# Tuning a nanobody against a DUF3291 protein

The target is a DUF3291 domain-containing protein from Actinomycetes.

Target sequence: MPPLPWRTKLPASPHQEYLVMASRLPLRSHRTIPRFLGLTMSVARQLEGTSGLVGYRLLAQPMRKTFWTLSAWTDRDALDAFVRTMPHLAVMGKLRTQMGPTRFTTWMAPGSALPIAWDDAMERLRRVPAPEGPASR

Starting nanobody, numbered sequentially along its chain: EVQLVESGGGQVETGGSLRLSCQASGSNADKSEMAWFRQRPGKEREFVATINPSGTRTTYGSSVKGRFTISRDNAKSTVYLQMNSLKPEDTAVYYCYANYFDRRSWGQGTQVTVSS

Predicted complex (target, then binder):
Amino acid sequence: MPPLPWRTKLPASPHQEYLVMASRLPLRSHRTIPRFLGLTMSVARQLEGTSGLVGYRLLAQPMRKTFWTLSAWTDRDALDAFVRTMPHLAVMGKLRTQMGPTRFTTWMAPGSALPIAWDDAMERLRRVPAPEGPASR
Amino acid sequence: EVQLVESGGGQVETGGSLRLSCQASGSNADKSEMAWFRQRPGKEREFVATINPSGTRTTYGSSVKGRFTISRDNAKSTVYLQMNSLKPEDTAVYYCYANYFDRRSWGQGTQVTVSS
């Protein structure tokens, strides 16, 4: 699956710092492409309805049973508000028993570094120890 | 396409207040994410505040949080920026911004000058 393009919500100032979050959501079962498309669309809908989001991109890897997110935010409060809505996603409720431990990480990046390359985000996520059970903030 | 016209700029002393307005016209104005940006002298344009279409969620840049309030009145297709406790560092051209499914619009800007 090719990655989806970066979606810009707010123009980034090249030298201003933004809070970037990357996450990895493993699924326990082998499911078809329609399931991963449904997850992708549901997460995109939630991102489009939030505030303080600078931009995002999503990646579904059905062969690897993995869904990836990458987003940039104006500040921590904006990210925290979005993260609090994640448990209320309809697709997350339907997938809860099918998910493995999630990983996430955050860092600061200048606007000129957006969009963040997937290779950079995945490398940062590999360095994060997997939490036990579902991710929380 | 959304067209944006800012008003309410002017000169004010340090500690004072101003209220900026941005009137939006065109289809889907009430369904757009709206924001204020500013460009201070010699600086790049920077984020000030944003508000979602329903007006239920707002976010602020760190330098203005606690002093500025964004709001919207969808019946009037207008977005406001209430600026309190103004500082000379708030001197800038303030721009209204709208985004609806990658259709992005900017106003022409309004000058705010805060004197010592």
């Amino acid at each position: 699956m090719p990655p989806l393009p970066w979606r810009t919500k707010l123009p980034a100032s090249p030298h201003q710092e933004y809070l970037v979050m990357a996450s990895r959501l493993p699924l326990r079962s082998h499911r078809t492409i329609p399931r991963f498309l449904g997850l992708t669309m549901s997460v995109a809908r939630q991102l489009e309805g939030t505030s303080g989001l600078v931009g995002y991109r999503l990646l579904a890897q059905p062969m690897r049973k993995t869904f990836w997110t990458l987003s940039a935010w104006t500040d921590r409060d904006a990210l925290d508000a979005f993260v609090r809505t994640m448990p209320h996603l309809a697709v997350m409720g339907k997938l809860r028993t099918q998910m493995g431990p999630t990983r996430f990480t955050t860092w600061m990046a200048p606007g000129s570094a957006l969009p963040i390359a997937w290779d950079d985000a995945m490398e940062r996520l590999r360095r994060v120890p997997a939490p036990e059970g579902p991710a929380s903030r | 396409e959304v067209q944006l016209v800012e008003s309410g700029g002017g000169q004010v002393e340090t500690g004072g207040s101003l209220r900026l307005s941005c009137q939006a016209s065109g289809s889907n104005a009430d369904k757009s994410e709206m924001a204020w940006f500013r460009q201070r002298p010699g600086k790049e344009r920077e984020f000030v505040a944003t508000i979602n279409p329903s007006g239920t969620r707002t976010t602020y840049g760190s330098s203005v949080k606690g002093r500025f309030t964004i709001s919207r009145d969808n019946a009037k297709s207008t977005v406001y920026l209430q600026m309190n406790s103004l500082k000379p560092e708030d001197t800038a051209v303030y721009y209204c911004y709208a985004n609806y499914f990658d259709r992005r619009s900017w106003g022409q800007g309004t000058q705010v000058t805060v004197s010592s």

Nothing here has been assayed: the structures and all effects on binding are a model's predictions.

## Trial 1

Where does a variant with p.Thr59Ile, p.Asn99Thr and p.Arg104Gly stand against the starting design, our first parent? Behind it in predicted binding.

In the parent, CDR2's Thr59 hydrogen-bonds to target Ser51 and rests against Gly52. In CDR3, Asn99 bonds to the backbone of target Lys9, and Arg104 grazes Thr8. Isoleucine has no hydroxyl and threonine reaches less far than asparagine, so both bonds may suffer, but the variant has no reliable pose to check.

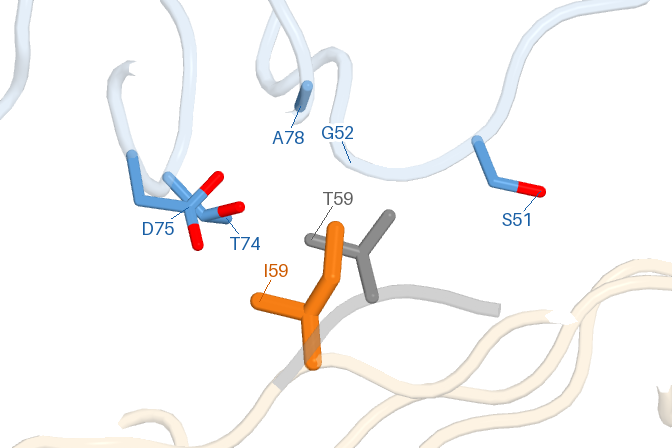
The p.Thr59Ile site near target Ser51 and Gly52, with the old side chain gray, the new one orange and target residues blue. In every panel, a dashed line is a polar contact in that particular model; the description keeps to bonds found in a majority of the models.

## Trial 2

Do p.Ile51Gln and p.Tyr97Trp hurt or help? They hurt predicted binding.

Binder Ile51, in CDR2, only brushes the target's Ser51. CDR3's Tyr97 does more, hydrogen-bonding to the target's Lys9 backbone while lying against Leu10 and Pro11. Tryptophan's larger ring may not fit there, though the model cannot place this variant with confidence.

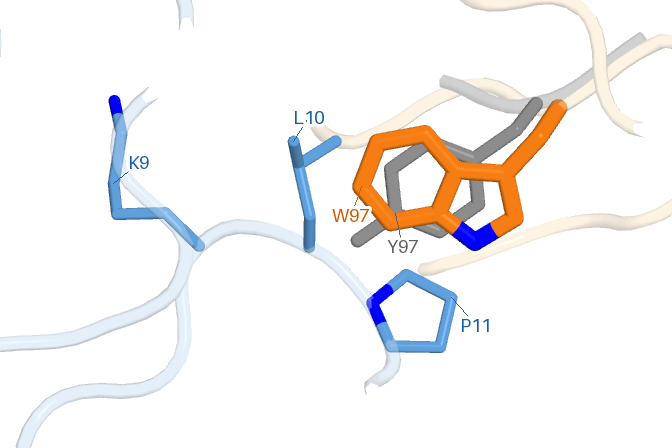
The p.Tyr97Trp mutation beside target Lys9, Leu10 and Pro11.

## Trial 3

Is binding impaired by p.Ile51Leu, p.Asn52Tyr and p.Tyr97Phe? Yes, the model predicts so.

The parent's Ile51 and Asn52 have only glancing contacts around target Ser51. Phenylalanine at 97 keeps the ring but lacks the hydroxyl that can bond to the target's Lys9 backbone. That could matter, but the pose is uncertain and the CDR2 changes may share the blame.

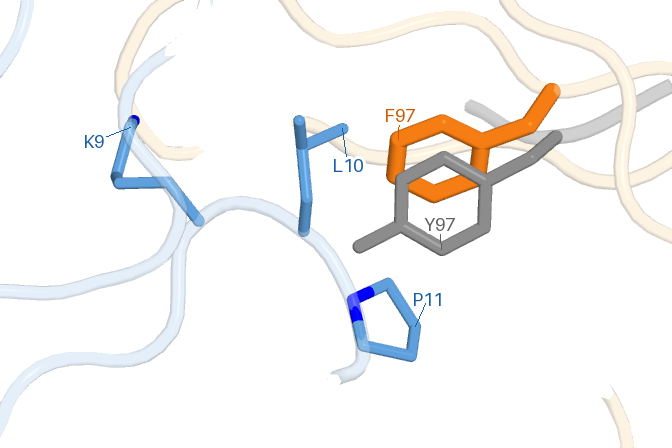
The p.Tyr97Phe mutation with target Lys9, Leu10 and Pro11.

## Trial 4

In the model, do p.Tyr97Lys, p.Asn99Tyr and p.Arg104His tighten or loosen the complex? They loosen it greatly.

Both Tyr97 and Asn99, which hold the target's Lys9 backbone, are replaced, along with the lightly engaged Arg104. Lysine at 97 would bring positive charge beside the target's nonpolar Leu10 and Pro11, plausibly a poor match. No dependable pose emerges to separate the effects.

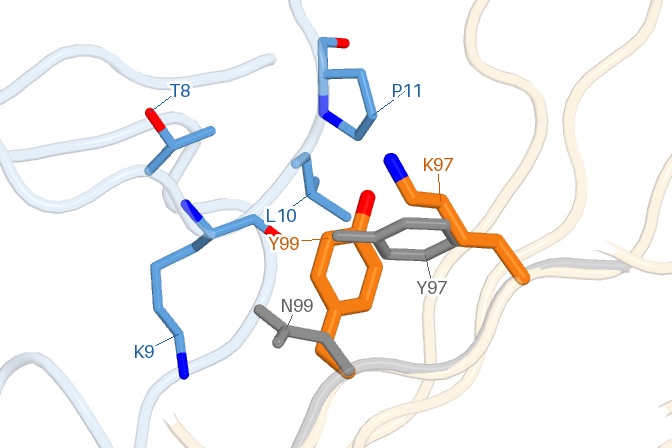
The p.Asn99Tyr and p.Tyr97Lys mutations, laid onto the parent's pose, near target Thr8 through Pro11.

## Trial 5

Do p.Thr50Ala, p.Tyr97Met and p.Asn99Val improve binding? No, they make predicted binding far worse.

Alanine shortens the CDR2 side chain that rests on target Ser51. Neither methionine nor valine can donate a side-chain hydrogen bond to the target's Lys9 backbone, as Tyr97 and Asn99 can. With the variant's placement unresolved, that explanation remains an inference.

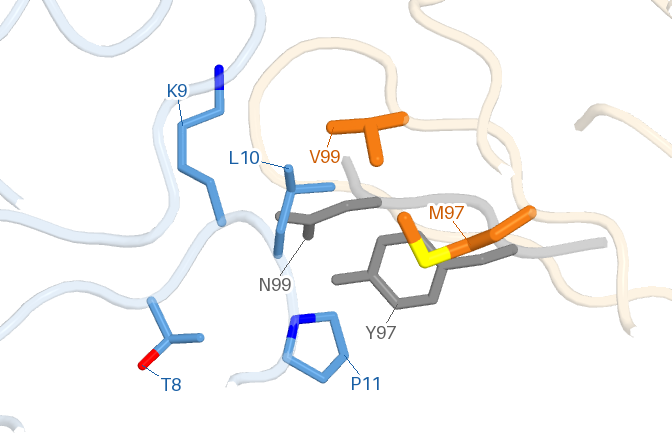
The p.Tyr97Met and p.Asn99Val mutations alongside target Thr8 through Pro11.

## Trial 6

How does a variant with p.Ala29Phe, p.Arg57Ser and p.Phe101Leu compare with the parent? It comes out ahead in predicted binding, and becomes the new parent.

In CDR2, Arg57 only skims target Ser51 and Ala81, whereas Ser57 hydrogen-bonds to Ser51. A short polar side chain seems to suit this spot, and the binder's Thr58 backbone now bonds to Ser51 too.

In CDR3, Leu101 brushes target Arg7 where phenylalanine had no steady contact, and Asp102 adds packing against Arg7. CDR1's position 29 has no lasting contact before or after. Ser57 is a plausible contributor, but its effect is not isolated.

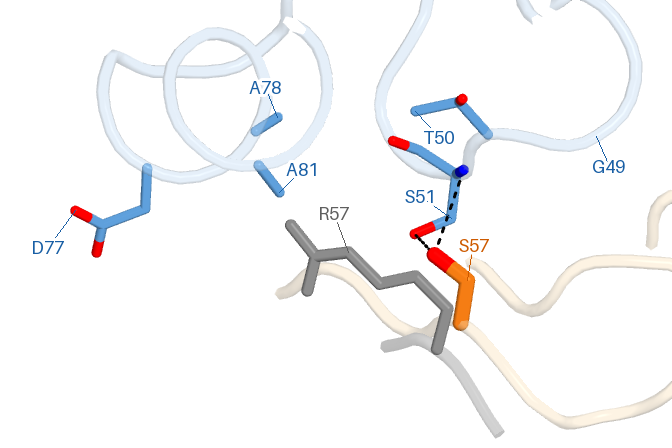
The p.Arg57Ser mutation near target Ser51 and Ala81.

## Trial 7

Are p.Thr50Tyr, p.Ser57Glu and p.Leu101Tyr a help or a hindrance? A major hindrance to predicted binding.

Binder Thr50 sits against target Leu10 and Ser51, where a tyrosine may be too big. Glutamate replaces the compact Ser57 bonded to target Ser51, and another tyrosine replaces the leucine grazing Arg7. Crowding is only a guess, since the model settles on no trustworthy arrangement.

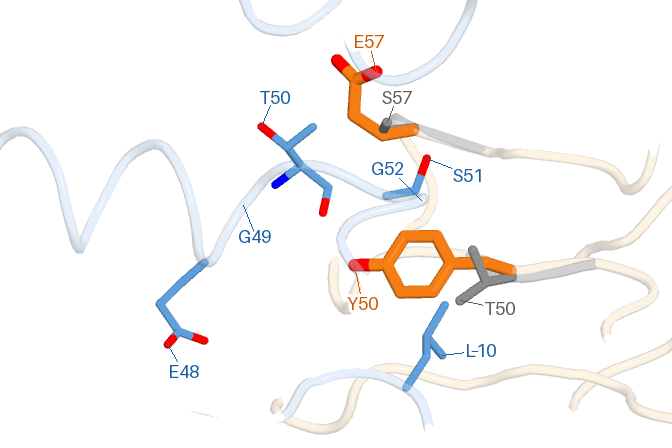
The p.Thr50Tyr and p.Ser57Glu mutations, laid onto the parent's pose, near target Leu10, Ser51 and Gly52.

## Trial 8

Is binding impaired by p.Asn99Tyr and p.Asp102Gly? Not at all: predicted binding is enhanced, and both mutations join the parent.

Asn99 bonds to the backbone of target Thr8 and Lys9. Tyr99 instead lies against Lys9 and Glu48 and hydrogen-bonds to Glu48, a good use of a broad ring with a polar tip. Binder Leu101 now packs against Glu48 as well, and Arg104 picks up the Thr8 backbone.

There are costs. Gly102 gives up the salt bridge to target Arg7, and binder residues 52, 58 and 59 lose hydrogen bonds around target Gly49 and Ser51. Tyr99 also appeared in trial 4, so that loss may owe more to its companion mutations.

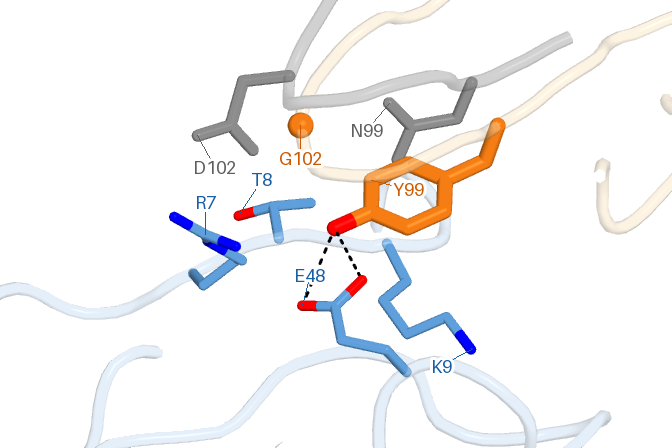
The p.Asn99Tyr and p.Asp102Gly mutations with target Arg7, Thr8, Lys9 and Glu48.

## Trial 9

Do p.Thr59Tyr and p.Tyr97Asn tighten or loosen the modelled complex? They loosen it considerably.

Thr59 nestles against target Gly52, where a large ring might not fit. Asparagine at 97 can still hydrogen-bond, but offers little of the surface that Tyr97 spreads over target Lys9, Leu10 and Pro11. The variant's own contacts are too uncertain to read.

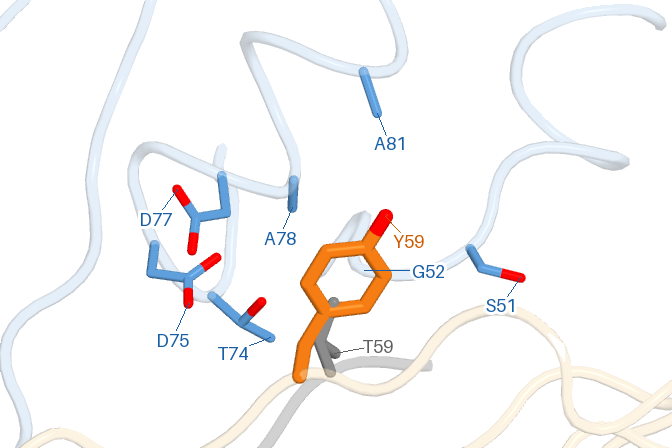
The p.Thr59Tyr mutation near target Ser51, Gly52 and Thr74.

## Trial 10

Do p.Glu33Arg and p.Leu101Tyr improve binding? No, the prediction is much worse.

CDR1's Glu33 forms a salt bridge with target Lys9 and a hydrogen bond to the Gly52 backbone. Arginine reverses the charge and may repel that lysine, while tyrosine enlarges the side chain packed against target Glu48. Without a credible pose, either could be responsible.

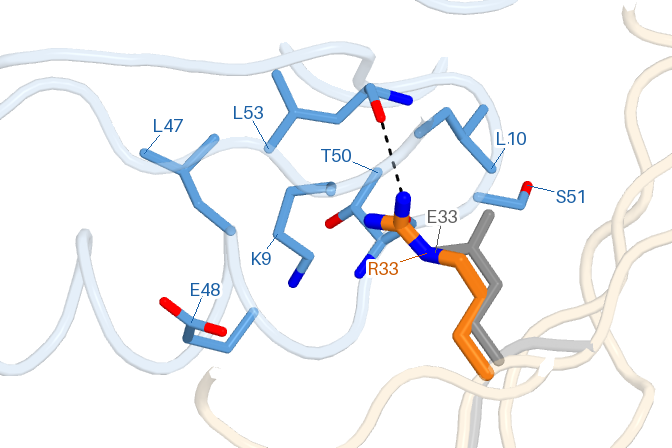
The p.Glu33Arg mutation near target Lys9, Leu10 and Glu48.

## Trial 11

Where do p.Ser57Asn, p.Tyr99Met and p.Leu101Ile leave the binder relative to the parent? Far behind in predicted binding.

Methionine cannot reproduce Tyr99's hydroxyl bond to target Glu48. Isoleucine reshapes the neighbouring contact with that glutamate, and asparagine lengthens the side chain bonded to target Ser51. The changes look modest, yet the model no longer docks the binder convincingly.

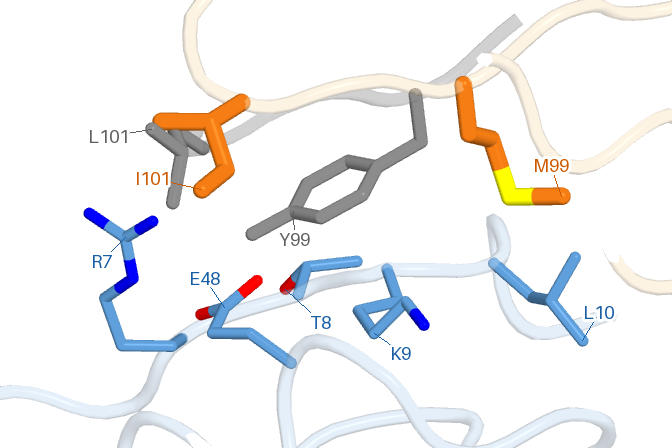
The p.Tyr99Met and p.Leu101Ile mutations beside target Lys9 and Glu48.

## Trial 12

Do p.Ser57Gly and p.Tyr99Leu hurt or help? They hurt badly, according to the model.

Gly57 still bonds to target Ser51, through its backbone. Leu99 keeps the packing on target Lys9 but loses Glu48, as does binder Leu101. Binder Thr50 also slips off Ser51 and Tyr97 stops packing on Lys9, although framework Phe47 gains a backbone bond to target Gln16. This suggests that Tyr99's reach to Glu48 matters, with the caveat that glycine may also make CDR2 floppier.

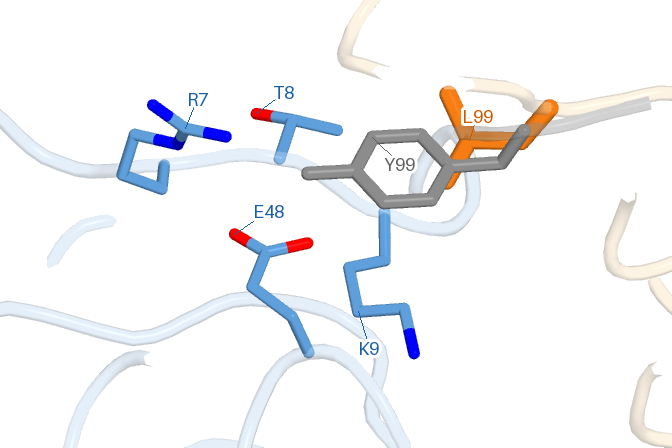
The p.Tyr99Leu mutation with target Lys9 and Glu48.

## Trial 13

Is binding impaired by p.Thr50Glu and p.Tyr99Lys? Yes, severely, in the prediction.

Glutamate puts a long, charged side chain where binder Thr50 meets target Leu10 and Ser51. Lysine at 99 could in principle pair with target Glu48, but it loses the ring and sits near the like-charged Lys9. No firm pose shows which matters more.

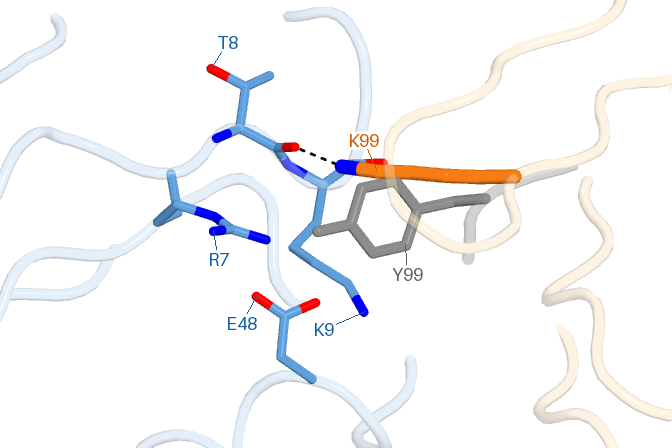
The p.Tyr99Lys mutation near target Arg7, Lys9 and Glu48.

## Trial 14

In the model, do p.Thr59Leu, p.Tyr99Lys and p.Arg104Asn tighten or loosen the complex? They loosen it sharply.

Leucine adds bulk where Thr59 meets target Gly52, and asparagine may fall short of the Thr8 backbone that Arg104 reaches. Lysine again displaces Tyr99 from its place against target Lys9 and Glu48. That shared mutation is a suspect, though this pose is also unreliable.

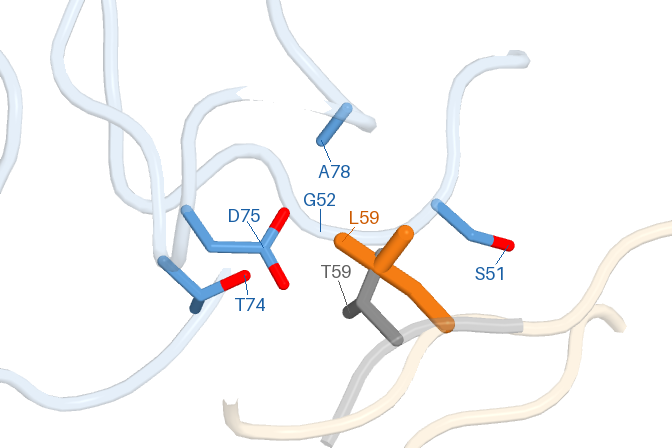
The p.Thr59Leu mutation near target Ser51, Gly52 and Thr74.

## Trial 15

Do p.Thr50Ile, p.Ser57Arg and p.Gly102Ile improve binding? No, predicted binding falls a long way.

Ile50 keeps threonine's contact with target Leu10 but not with Ser51, and Arg57 merely grazes Ser51 where serine made a hydrogen bond. Ile102 adds packing on target Arg7, while framework Glu44 loses its hold on Ser13 and His15. The extra nonpolar contact apparently cannot offset these losses.

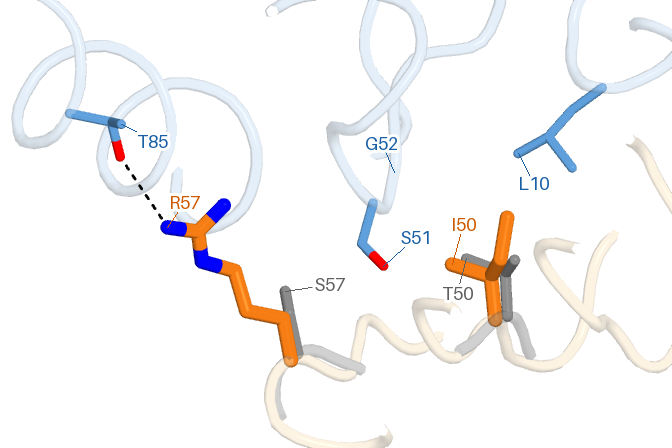
The p.Thr50Ile and p.Ser57Arg mutations with target Leu10, Ser51 and Gly52.

## Trial 16

Where does a variant with p.Glu33Leu, p.Thr50Asp and p.Thr58Ala stand against the parent? Ahead in predicted binding, so all three are carried forward.

Leu33 surrenders the salt bridge to target Lys9 and the bond to Gly52, keeping only light touches nearby. Asp50 stops packing on target Leu10, but stays against Ser51 and hydrogen-bonds to the Gly52 backbone. Position 58 grazes Ser51 as before.

CDR2 gains elsewhere too: Pro53 packs on target Gly49, while Thr59 packs on Ser51 and bonds to the Gly52 backbone. A short carboxylate suits an exposed backbone NH, and removing Glu33 may spare Asp50 a like-charged neighbour. These mutations are not tested separately, so that remains an inference.

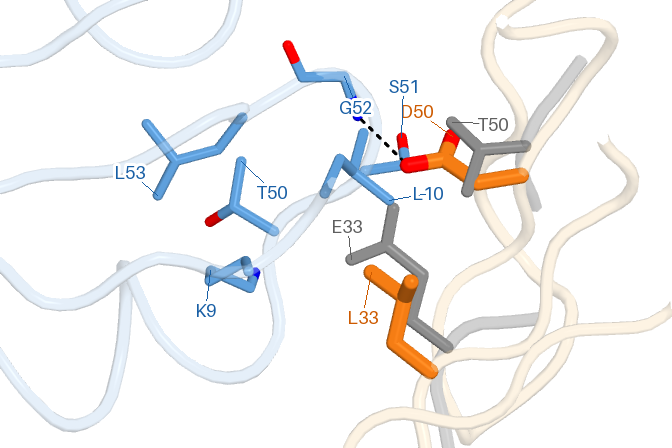
The p.Glu33Leu and p.Thr50Asp mutations near target Lys9, Leu10, Ser51 and Gly52.

## Trial 17

Do p.Leu101Phe, p.Gly102Met and p.Arg104Thr help or hurt? They hurt predicted binding a great deal.

Phenylalanine enlarges the residue against target Glu48, methionine replaces a flexible glycine that brushes Arg7 and Glu48, and threonine probably cannot reach the Thr8 backbone as Arg104 does. CDR3 may be reshaped, but the pose is too doubtful to tell.

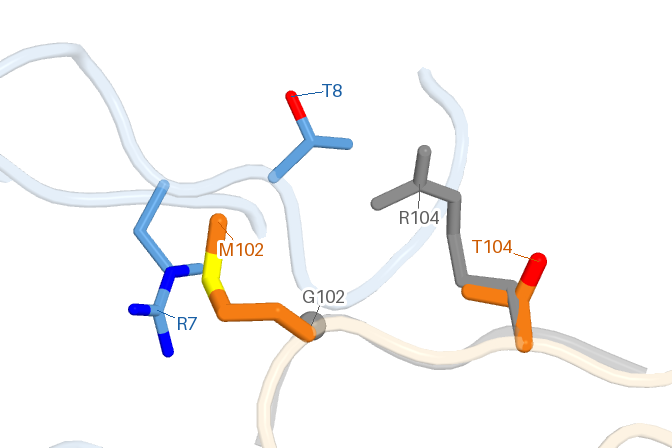
The p.Gly102Met and p.Arg104Thr mutations, laid onto the parent's pose, near target Arg7 and Thr8.

## Trial 18

Is binding impaired by p.Asp50Thr and p.Ser57Arg? Yes, the model predicts a large loss.

Both restore starting residues. Thr50 regains target Leu10 but lacks aspartate's bond to the Gly52 backbone, and Arg57 lies against target Ala81 instead of bonding to Ser51. Binder Pro53 loses its packing on Gly49, Thr59 its bond to Gly52, and Lys65 its salt bridge to Asp75. The CDR2 network seems to depend on one or both of the replaced side chains.

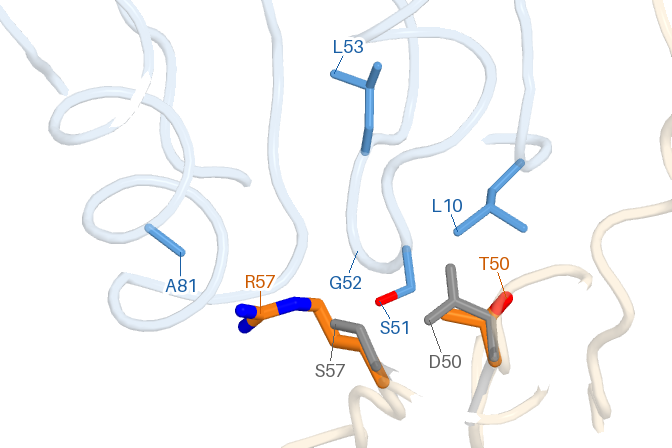
The p.Asp50Thr and p.Ser57Arg mutations with target Leu10, Ser51, Gly52 and Ala81.

## What this target wants

The best design comes from trial 16 and combines p.Ala29Phe, p.Glu33Leu, p.Thr50Asp, p.Arg57Ser, p.Thr58Ala, p.Asn99Tyr, p.Phe101Leu and p.Asp102Gly. Its predicted binding is far better than the starting design's, and its interface is modelled with confidence.

Final sequence: EVQLVESGGGQVETGGSLRLSCQASGSNFDKSLMAWFRQRPGKEREFVADINPSGTSATYGSSVKGRFTISRDNAKSTVYLQMNSLKPEDTAVYYCYAYYLGRRSWGQGTQVTVSS

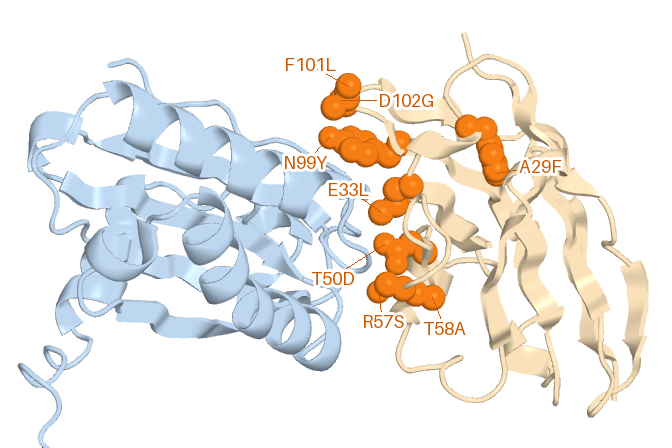
The final complex, with the target pale blue, the binder pale orange and side chains that differ from the start shown as orange spheres.

Along the target's Arg7 to Pro11 stretch, the predictions favor rings that can both pack and hydrogen-bond. Binder Tyr97 holds the Lys9 backbone and covers Leu10 and Pro11, while Tyr99 spans Arg7, Lys9 and Glu48. Leu101 against Glu48 and Arg104 reaching the Thr8 backbone complete CDR3's grip.

Around target Gly49 to Gly52, they favor short polar side chains: Asp50, Ser57 and Thr59, with Pro53 packing alongside.

The framework contributes too, though it is never varied. Phe37, Phe47 and Trp106 cover target Leu10 and Pro11, Glu44 and Arg45 meet Ser13 to His15, and Lys65 pairs with Asp75 and Asp77.

Because every trial changes several residues, the warnings apply to combinations. The predictions disfavor variants that replace either tyrosine, add bulk at 50, 57 or 59, introduce a ring at 101, shorten Arg104 or put positive charge near target Lys9. The starting salt bridges from binder positions 33 and 102 appear expendable when close packing and hydrogen bonds take their place.